Designing a minibinder against metallothionein

This site on the target, a cysteine-rich metallothionein, poses a mixed chemical problem. It consists mostly of loops, with aromatic rings and sulfur atoms lying close to charged side chains and exposed backbone. A binder has to cover the oily parts without stranding the polar groups away from water.

The target sequence: METILKSVITCPNCGHKKVEDMPTNACQFFYECENCKTVLKPKKGDCCVYCSYGTVACPPIQENKSCC

The starting minibinder, 79 residues long: SADEIVAAARREIESTVADMRERKVKHITKKQMRTLAEIRVNHNMAAQGGGPSDPLYRSALRRAQRIAERLLDELLAAN

Modelled complex:
């Protein structure tokens, strides 16, 4: 299964959606919503905002590696 | 003052690094840490009525970014 590198992140504060290119070798622990300026952190149990608020898991998780 | 802005940013960055340590986060970059520092300095500067054009901004930003990168180095070294 090929690793998906694009995700649609949805801001839980304002609902703004943006297509992002996810890092392949790092976890994204912070994300500033460009619309409301809220700094997102992953939900409890996640290490990456894309796992919490995106449409697909981040690339390390997709590849059966750990973000943590 | 710049000292107050940096102190507030440092506390927020330390809290975030503690959260990363608890979750055992492994793959955080220095770029992400510099971005976190910038976000916190911007927030704290705006709370005092200032902004990126304030003469204190670059000094506070540079200081907060150094702190964030040092804390990341310490986090990764502990792993």
């Amino acid at each position: 299964m090929e690793t998906i590198l694009k995700s649609v992140i949805t801001c839980p504060n304002c609902g703004h959606k943006k297509v992002e290119d996810m890092p392949t070798n790092a976890c994204q622990f912070f994300y500033e919503c460009e619309n409301c300026k809220t700094v997102l952190k992953p939900k409890k149990g996640d290490c990456c905002v894309y796992c919490s608020y995106g449409t697909v898991a981040c690339p390390p998780i997709q590849e059966n590696k750990s973000c943590c | 003052s710049a000292d107050e802005i940096v102190a507030a940013a440092r506390r927020e960055i330390e809290s975030t690094v503690a959260d990363m340590r608890e979750r055992k986060v492994k793959h955080i970059t220095k770029k992400q840490m510099r971005t976190l520092a910038e976000i916190r300095v911007n927030h704290n500067m705006a709370a005092q009525g200032g902004g990126p054009s304030d003469p204190l901004y670059r000094s506070a930003l540079r200081r907060a970014q150094r702190i964030a990168e040092r804390l990341l180095d310490e986090l990764l070294a502990a792993n």

All structures and outcomes here are computed predictions, and none has been checked by experiment.

The binder meets the target with two helices and the loop between them. In helix 1, Thr16, Asp19, Met20 and Arg23 surround target Phe29. The loop lies along target Cys27 and the target's tail, while Gln32, Leu36 and Ile39 of helix 2 reach across target Phe30 and Glu32. Target residues are always identified as such, and all others are the binder's. Each design is made from the current lead, the best so far, and its edits are kept only if it does better.

Q: Does Arg23Phe/His27Met leave binding intact?

A: Yes, and it improves predicted binding, so this becomes the current lead. In helix 1, Arg23 hydrogen-bonds to the backbone of target Pro42, Lys43 and Asp46. Phe23 instead lies against target Pro42, Lys43 and Lys44, still touching target Phe29. In the loop, Met27 gives up a hydrogen bond to target Ser66, keeps the backbone bond to target Cys27 and adds target Asn25 and Pro60. Broader packing seems to outweigh the lost bonds, though neither edit can be credited alone.

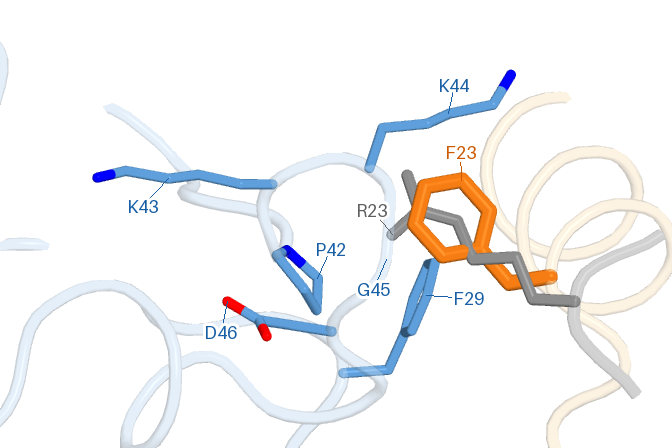
Arg23Phe, with the old side chain gray and the new one orange, beside target Phe29 and Pro42 through Asp46 in blue. Throughout, dashed lines are the polar contacts of just the one model drawn; a bond that most other predictions lack is treated as absent in the text.

Q: Is Glu22Tyr/Lys26Trp an improvement or a regression?

A: A large predicted regression. Glu22 in helix 1 only grazes target Lys44, while Lys26 in the loop bonds backbone to backbone with target Cys67 and touches target Cys68. With both made aromatic, the binder cannot be placed reliably, so contacts cannot say which edit is responsible.

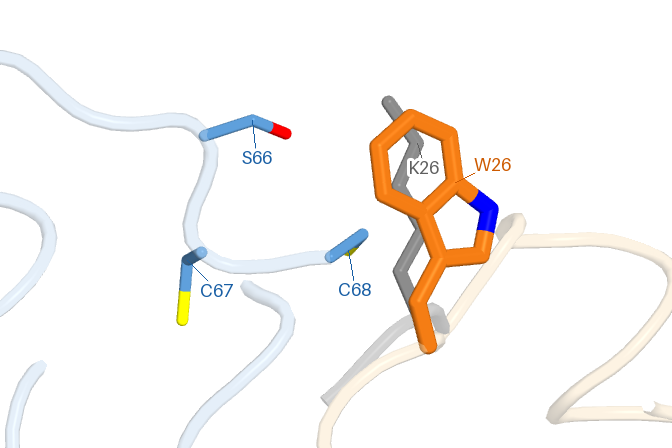
Lys26Trp near target Ser66, Cys67 and Cys68.

Q: Does binding survive Met27Val/Arg40Val intact?

A: No, it is predicted to weaken sharply. Val27 keeps the backbone bond but no longer packs against target Asn25, Cys27, Pro60 or Cys67. In helix 2, Val40 loses arginine's contact with target Val39. Valine is probably too short at one or both positions.

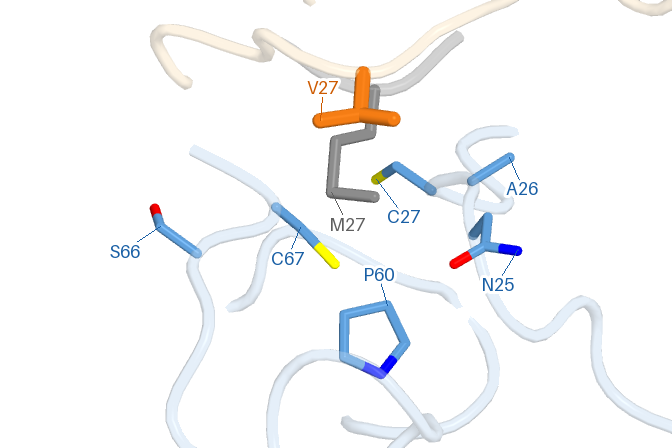
Met27Val with target Asn25, Ala26, Cys27, Pro60 and Cys67.

Q: Does Leu36Tyr/Ile39Asn, in helix 2, preserve binding?

A: No, it greatly impairs modelled binding. Tyr36 keeps target Phe30 and adds target Val39, but Asn39 nearly lets go of target Glu32, and the binder's His43 loses its hydrogen bond to that glutamate. Either a bulky ring at 36 or a smaller, polar residue at 39 may unsettle the helix's fit.

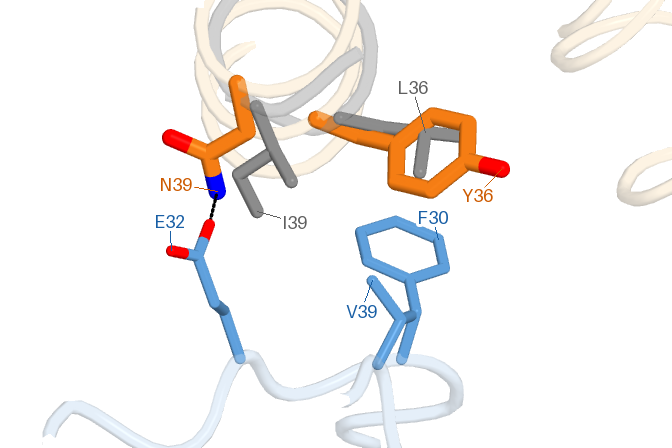
Leu36Tyr/Ile39Asn with target Phe30, Glu32 and Val39.

Q: Is Met20Gln/Glu22Arg a step forward or back?

A: A long step back in predicted binding, with no dependable structure for the complex. Met20 normally touches both target Phe29 and Phe30, an oily setting that may disfavor an amide. Arg22 could also repel target Lys44, and the two effects cannot be separated.

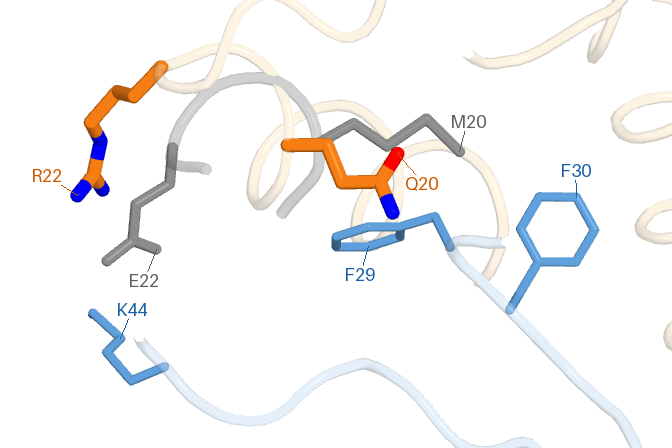
Met20Gln/Glu22Arg laid onto the earlier design's pose, with target Phe29, Phe30 and Lys44.

Q: Does binding come through Ile28Val/His43Tyr intact?

A: No, the prediction is much weaker. Loop residue 28 brushes target Cys27 and Phe29 before and after. In helix 2, however, Tyr43 loses histidine's hydrogen bond to target Glu32, and Arg40 comes off target Val39. That makes position 43 the likelier cause.

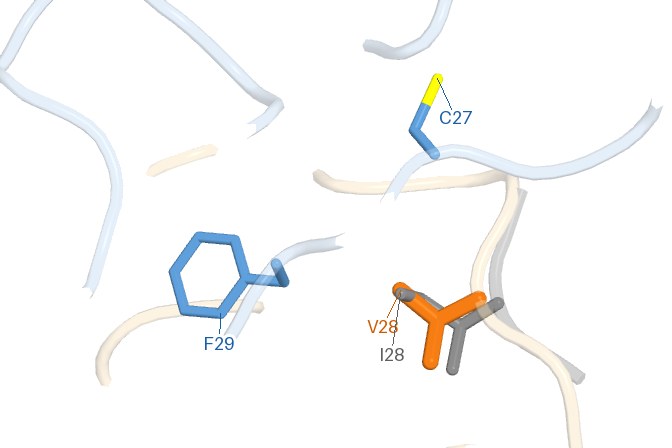
Ile28Val beside target Cys27 and Phe29.

Q: Does Lys26Trp/Met33Ile leave binding intact?

A: Yes, predicted binding is essentially untouched, and the current lead stays. Trp26 keeps the backbone bond to target Cys67, its packing shifting there from target Cys68. Ile33 in helix 2 skims target Phe30 as methionine does. Since tryptophan is tolerated here, suspicion for the earlier Glu22Tyr/Lys26Trp result falls on Tyr22.

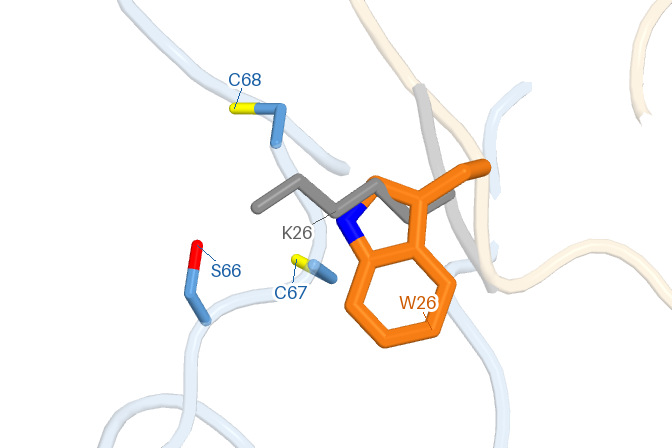
Lys26Trp alongside target Ser66, Cys67 and Cys68.

Q: Is Glu22Gln/Leu36Trp an improvement or a regression over the current lead?

A: A predicted regression. Gln22 loses the faint contact with target Lys44. Trp36 reaches target Val39 as well as Phe30, but Met20 and Arg40 lose their contacts with target Phe30 and Val39, respectively. The large ring may be displacing its neighbors.

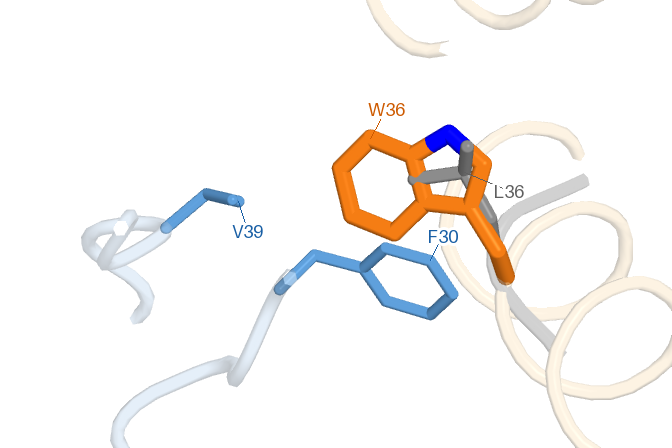
Leu36Trp with target Phe30 and Val39.

Q: Does binding survive Met20Ile intact?

A: No, it weakens in the model. Ile20 holds target Phe29 but loses target Phe30. In the loop, Lys26 gains a hydrogen bond to target Ser66 while Met27 leaves target Cys67. This lone edit suggests that being hydrophobic is not enough at 20, where methionine's long, unbranched chain spans both rings.

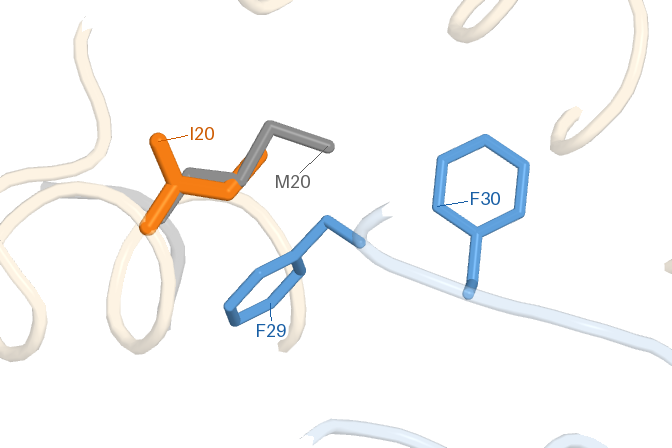
Met20Ile with target Phe29 and Phe30.

Q: Does Met27Tyr/Gln32Leu keep binding intact?

A: No, it severely impairs predicted binding, and no convincing arrangement emerges. A rigid tyrosine may not fit where Met27 lies among target Asn25, Pro60 and Cys67. Leucine also cannot replace the hydrogen bond from the Gln32 side chain to the backbone of target Cys27.

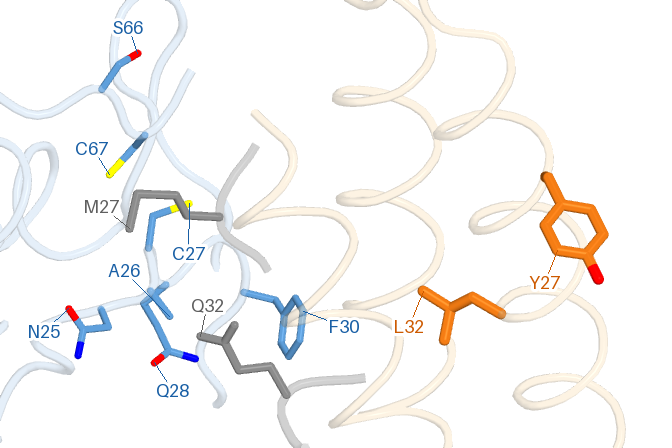
Met27Tyr/Gln32Leu laid onto the earlier design's pose, with target Asn25, Cys27, Phe30 and Cys67.

Q: Is Glu22Asp/Leu36Ile a gain or a loss?

A: Neither; it is predicted to perform on par and is not kept. Asp22 still grazes target Lys44, and Ile36 still rests on target Phe30. Preserving the charge at 22 and the size and oiliness at 36 appears sufficient.

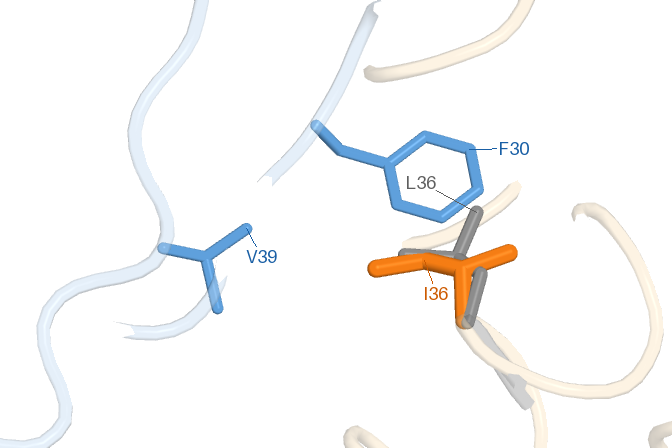
Leu36Ile with target Phe30 and Val39.

Q: Does binding withstand Met33Glu?

A: No, computed binding falls steeply, and the binder's placement becomes uncertain. Met33 hardly touches target Phe30, so lost contact explains little. Because isoleucine is tolerated here, the likely trouble is a negative charge in nonpolar surroundings, at the interface or within the binder itself.

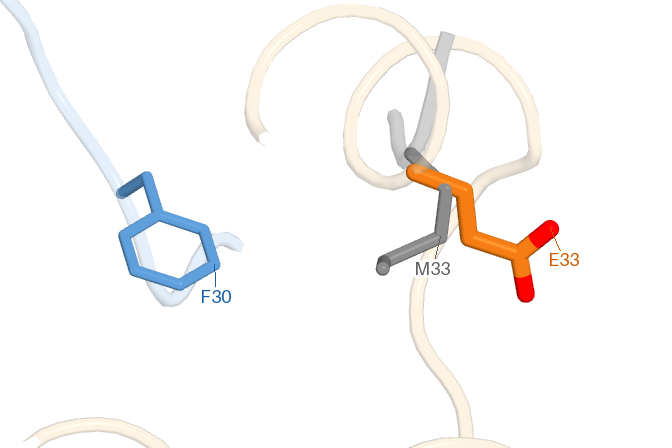
Met33Glu near target Phe30.

Q: Does Lys26Asn/Ile28Phe, in the loop, leave binding intact?

A: No, predicted binding is far poorer, with no reliable complex to inspect. Lys26 bonds to target Cys67 through its backbone, which asparagine could also do. Ile28 sits just at the edge of target Cys27 and Phe29, where a ring might crowd the loop, but that is conjecture.

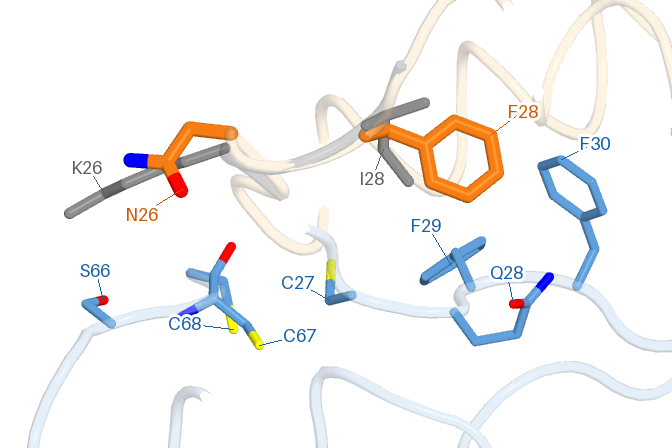
Lys26Asn/Ile28Phe laid onto the earlier design's pose, with target Cys27, Phe29, Cys67 and Cys68.

Q: Is Phe23Gly an improvement or a regression?

A: A large regression in the model, which finds no trustworthy bound position. Glycine removes the ring that lies against target Phe29, Pro42, Lys43 and Lys44. It also favors helices poorly, so lost packing and a looser helix 1 may both contribute.

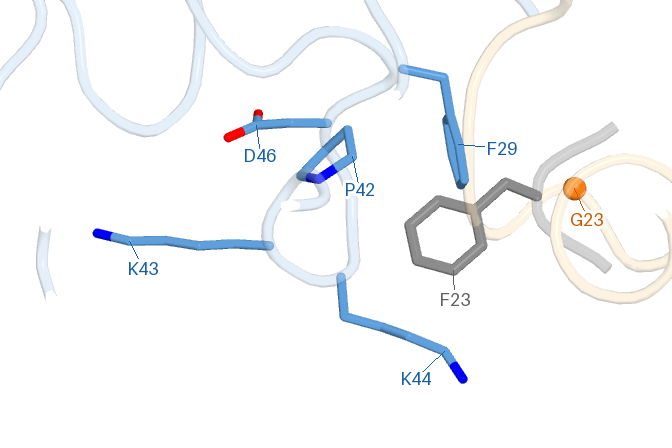
Phe23Gly laid onto the earlier design's pose, with target Phe29, Pro42, Lys43 and Lys44.

Q: Does binding survive Ile39Leu/Arg40Leu intact?

A: No, it is expected to weaken. Leu39 keeps target Glu32 and picks up target Val39, which residue 40 no longer holds, and Thr16 gains a hydrogen bond to target Lys41. With gains as well as losses, the contacts do not clearly explain the decline.

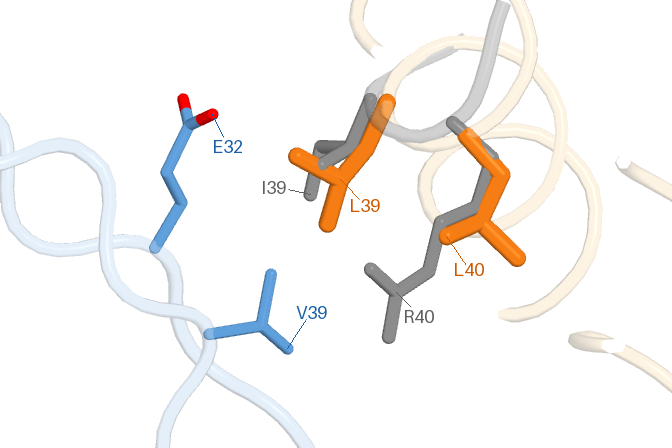
Ile39Leu/Arg40Leu with target Glu32 and Val39.

Q: Does Thr35Arg/Arg40Phe preserve binding?

A: Yes, and it improves the prediction, so both edits enter the current lead. Thr35 in helix 2 has no lasting contact with the target, whereas Arg35 forms a salt bridge with target Glu32. Phe40 only brushes target Val39, which Arg40 packs against. The new charge pair is the plausible source of the gain, although it is not tested alone.

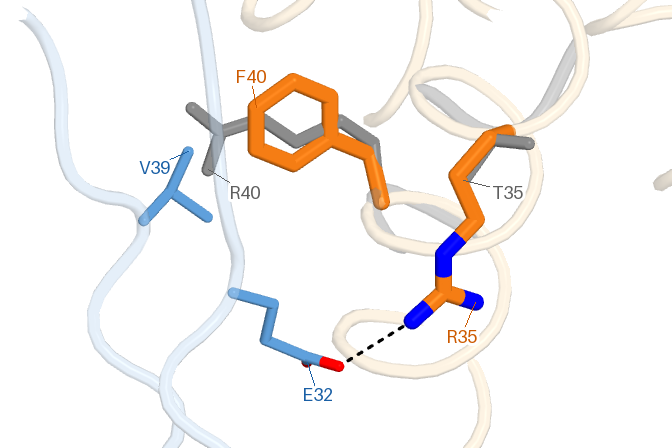
Thr35Arg/Arg40Phe with target Glu32 and Val39.

Q: Is Ile39His an advance or a setback?

A: A major predicted setback. His39 keeps the packing against target Glu32, adds a hydrogen bond to it and reaches target Val39. Yet His43 loses its own bond to that glutamate, and Phe23 leaves target Pro42. The histidines may compete for one partner, a reminder that a new bond can cost an existing one.

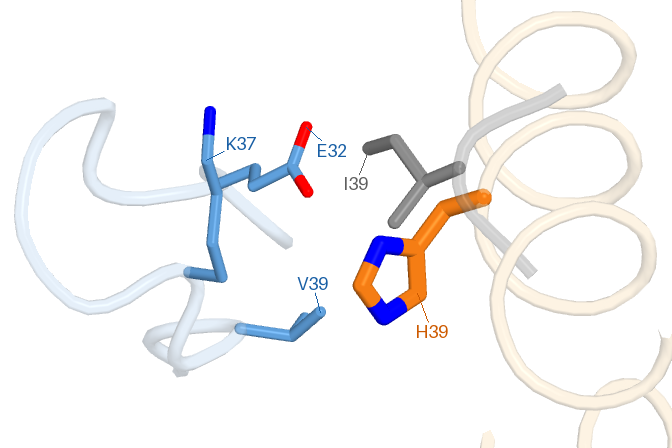
Ile39His with target Glu32, Lys37 and Val39.

Q: Does binding come through Lys24Leu/Ile28Val intact?

A: Yes, it is predicted to stay about the same, and the current lead stands. Both loop positions remain marginal, with Leu24 skimming target Cys68 and Val28 skimming target Cys27 and Phe29. Tolerance of Val28 here supports the idea that Tyr43 causes the earlier Ile28Val/His43Tyr loss.

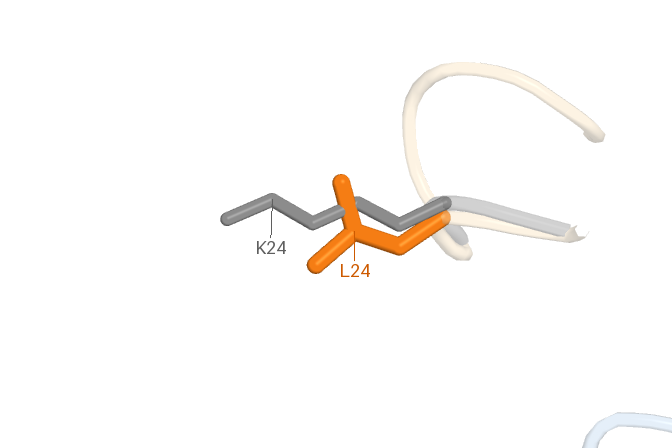
Lys24Leu, with no target residue close enough to be drawn.

Q: Does Val25Met leave binding intact?

A: Yes, and it improves predicted binding, making this the current lead. Val25 in the loop touches target Phe29, and Met25 keeps that contact while extending to target Cys47 and Cys67. The longer, flexible chain presumably fills space that valine cannot reach, outweighing the loss of Phe23's contact with target Lys43 and Lys26's with target Cys68.

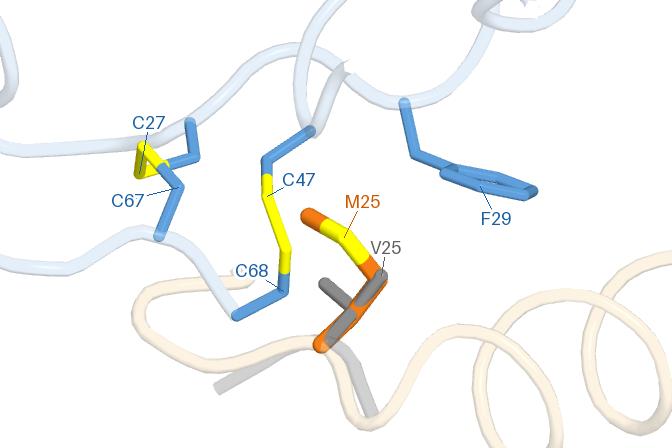
Val25Met with target Phe29, Cys47 and Cys67.

The best design overall carries Arg23Phe/Val25Met/His27Met/Thr35Arg/Arg40Phe. It is predicted to bind far better than the starting design, and its interface is modelled with confidence.

Its sequence: SADEIVAAARREIESTVADMREFKMKMITKKQMRRLAEIFVNHNMAAQGGGPSDPLYRSALRRAQRIAERLLDELLAAN

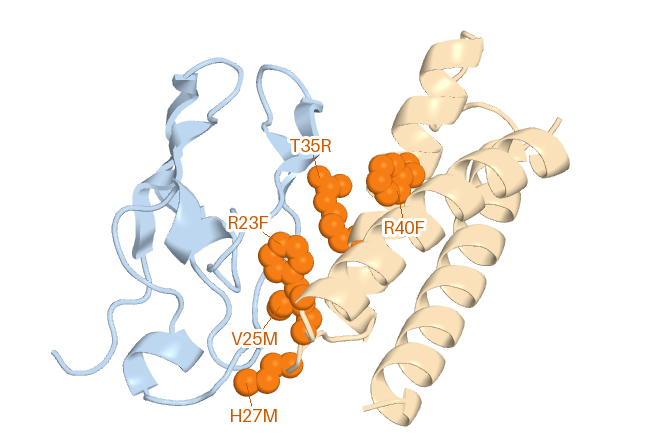
The whole final complex, with the target pale blue, the binder pale orange and the side chains that differ from the start as orange spheres.

The predictions favor a binder that covers target Phe29, Phe30 and the nearby cysteines with nonpolar side chains of sufficient reach. That means methionine at 20 to span both rings, phenylalanine at 23, and methionines at 25 and 27 to extend into the target's loops. The shorter, branched alternatives do worse at 20 and 25, and possibly at 27. On helix 2, medium aliphatic residues are favored: leucine or isoleucine at 36 and isoleucine at 39.

Around this core, the favored design keeps specific polar partners. Asp19 pairs with target Lys41, Gln32 bonds to the backbone of target Cys27, and Arg35 and His43 both engage target Glu32. The backbones of residues 26 and 27 fasten the loop to target Cys67 and Cys27, while the side chains at 24 and 26 appear to allow some variety.

The predictions argue against glycine at 23, glutamate at 33 and histidine at 39. Less certainly, because the evidence comes from paired edits, they also discourage large aromatics at 36 and giving up the acidic residue at 22.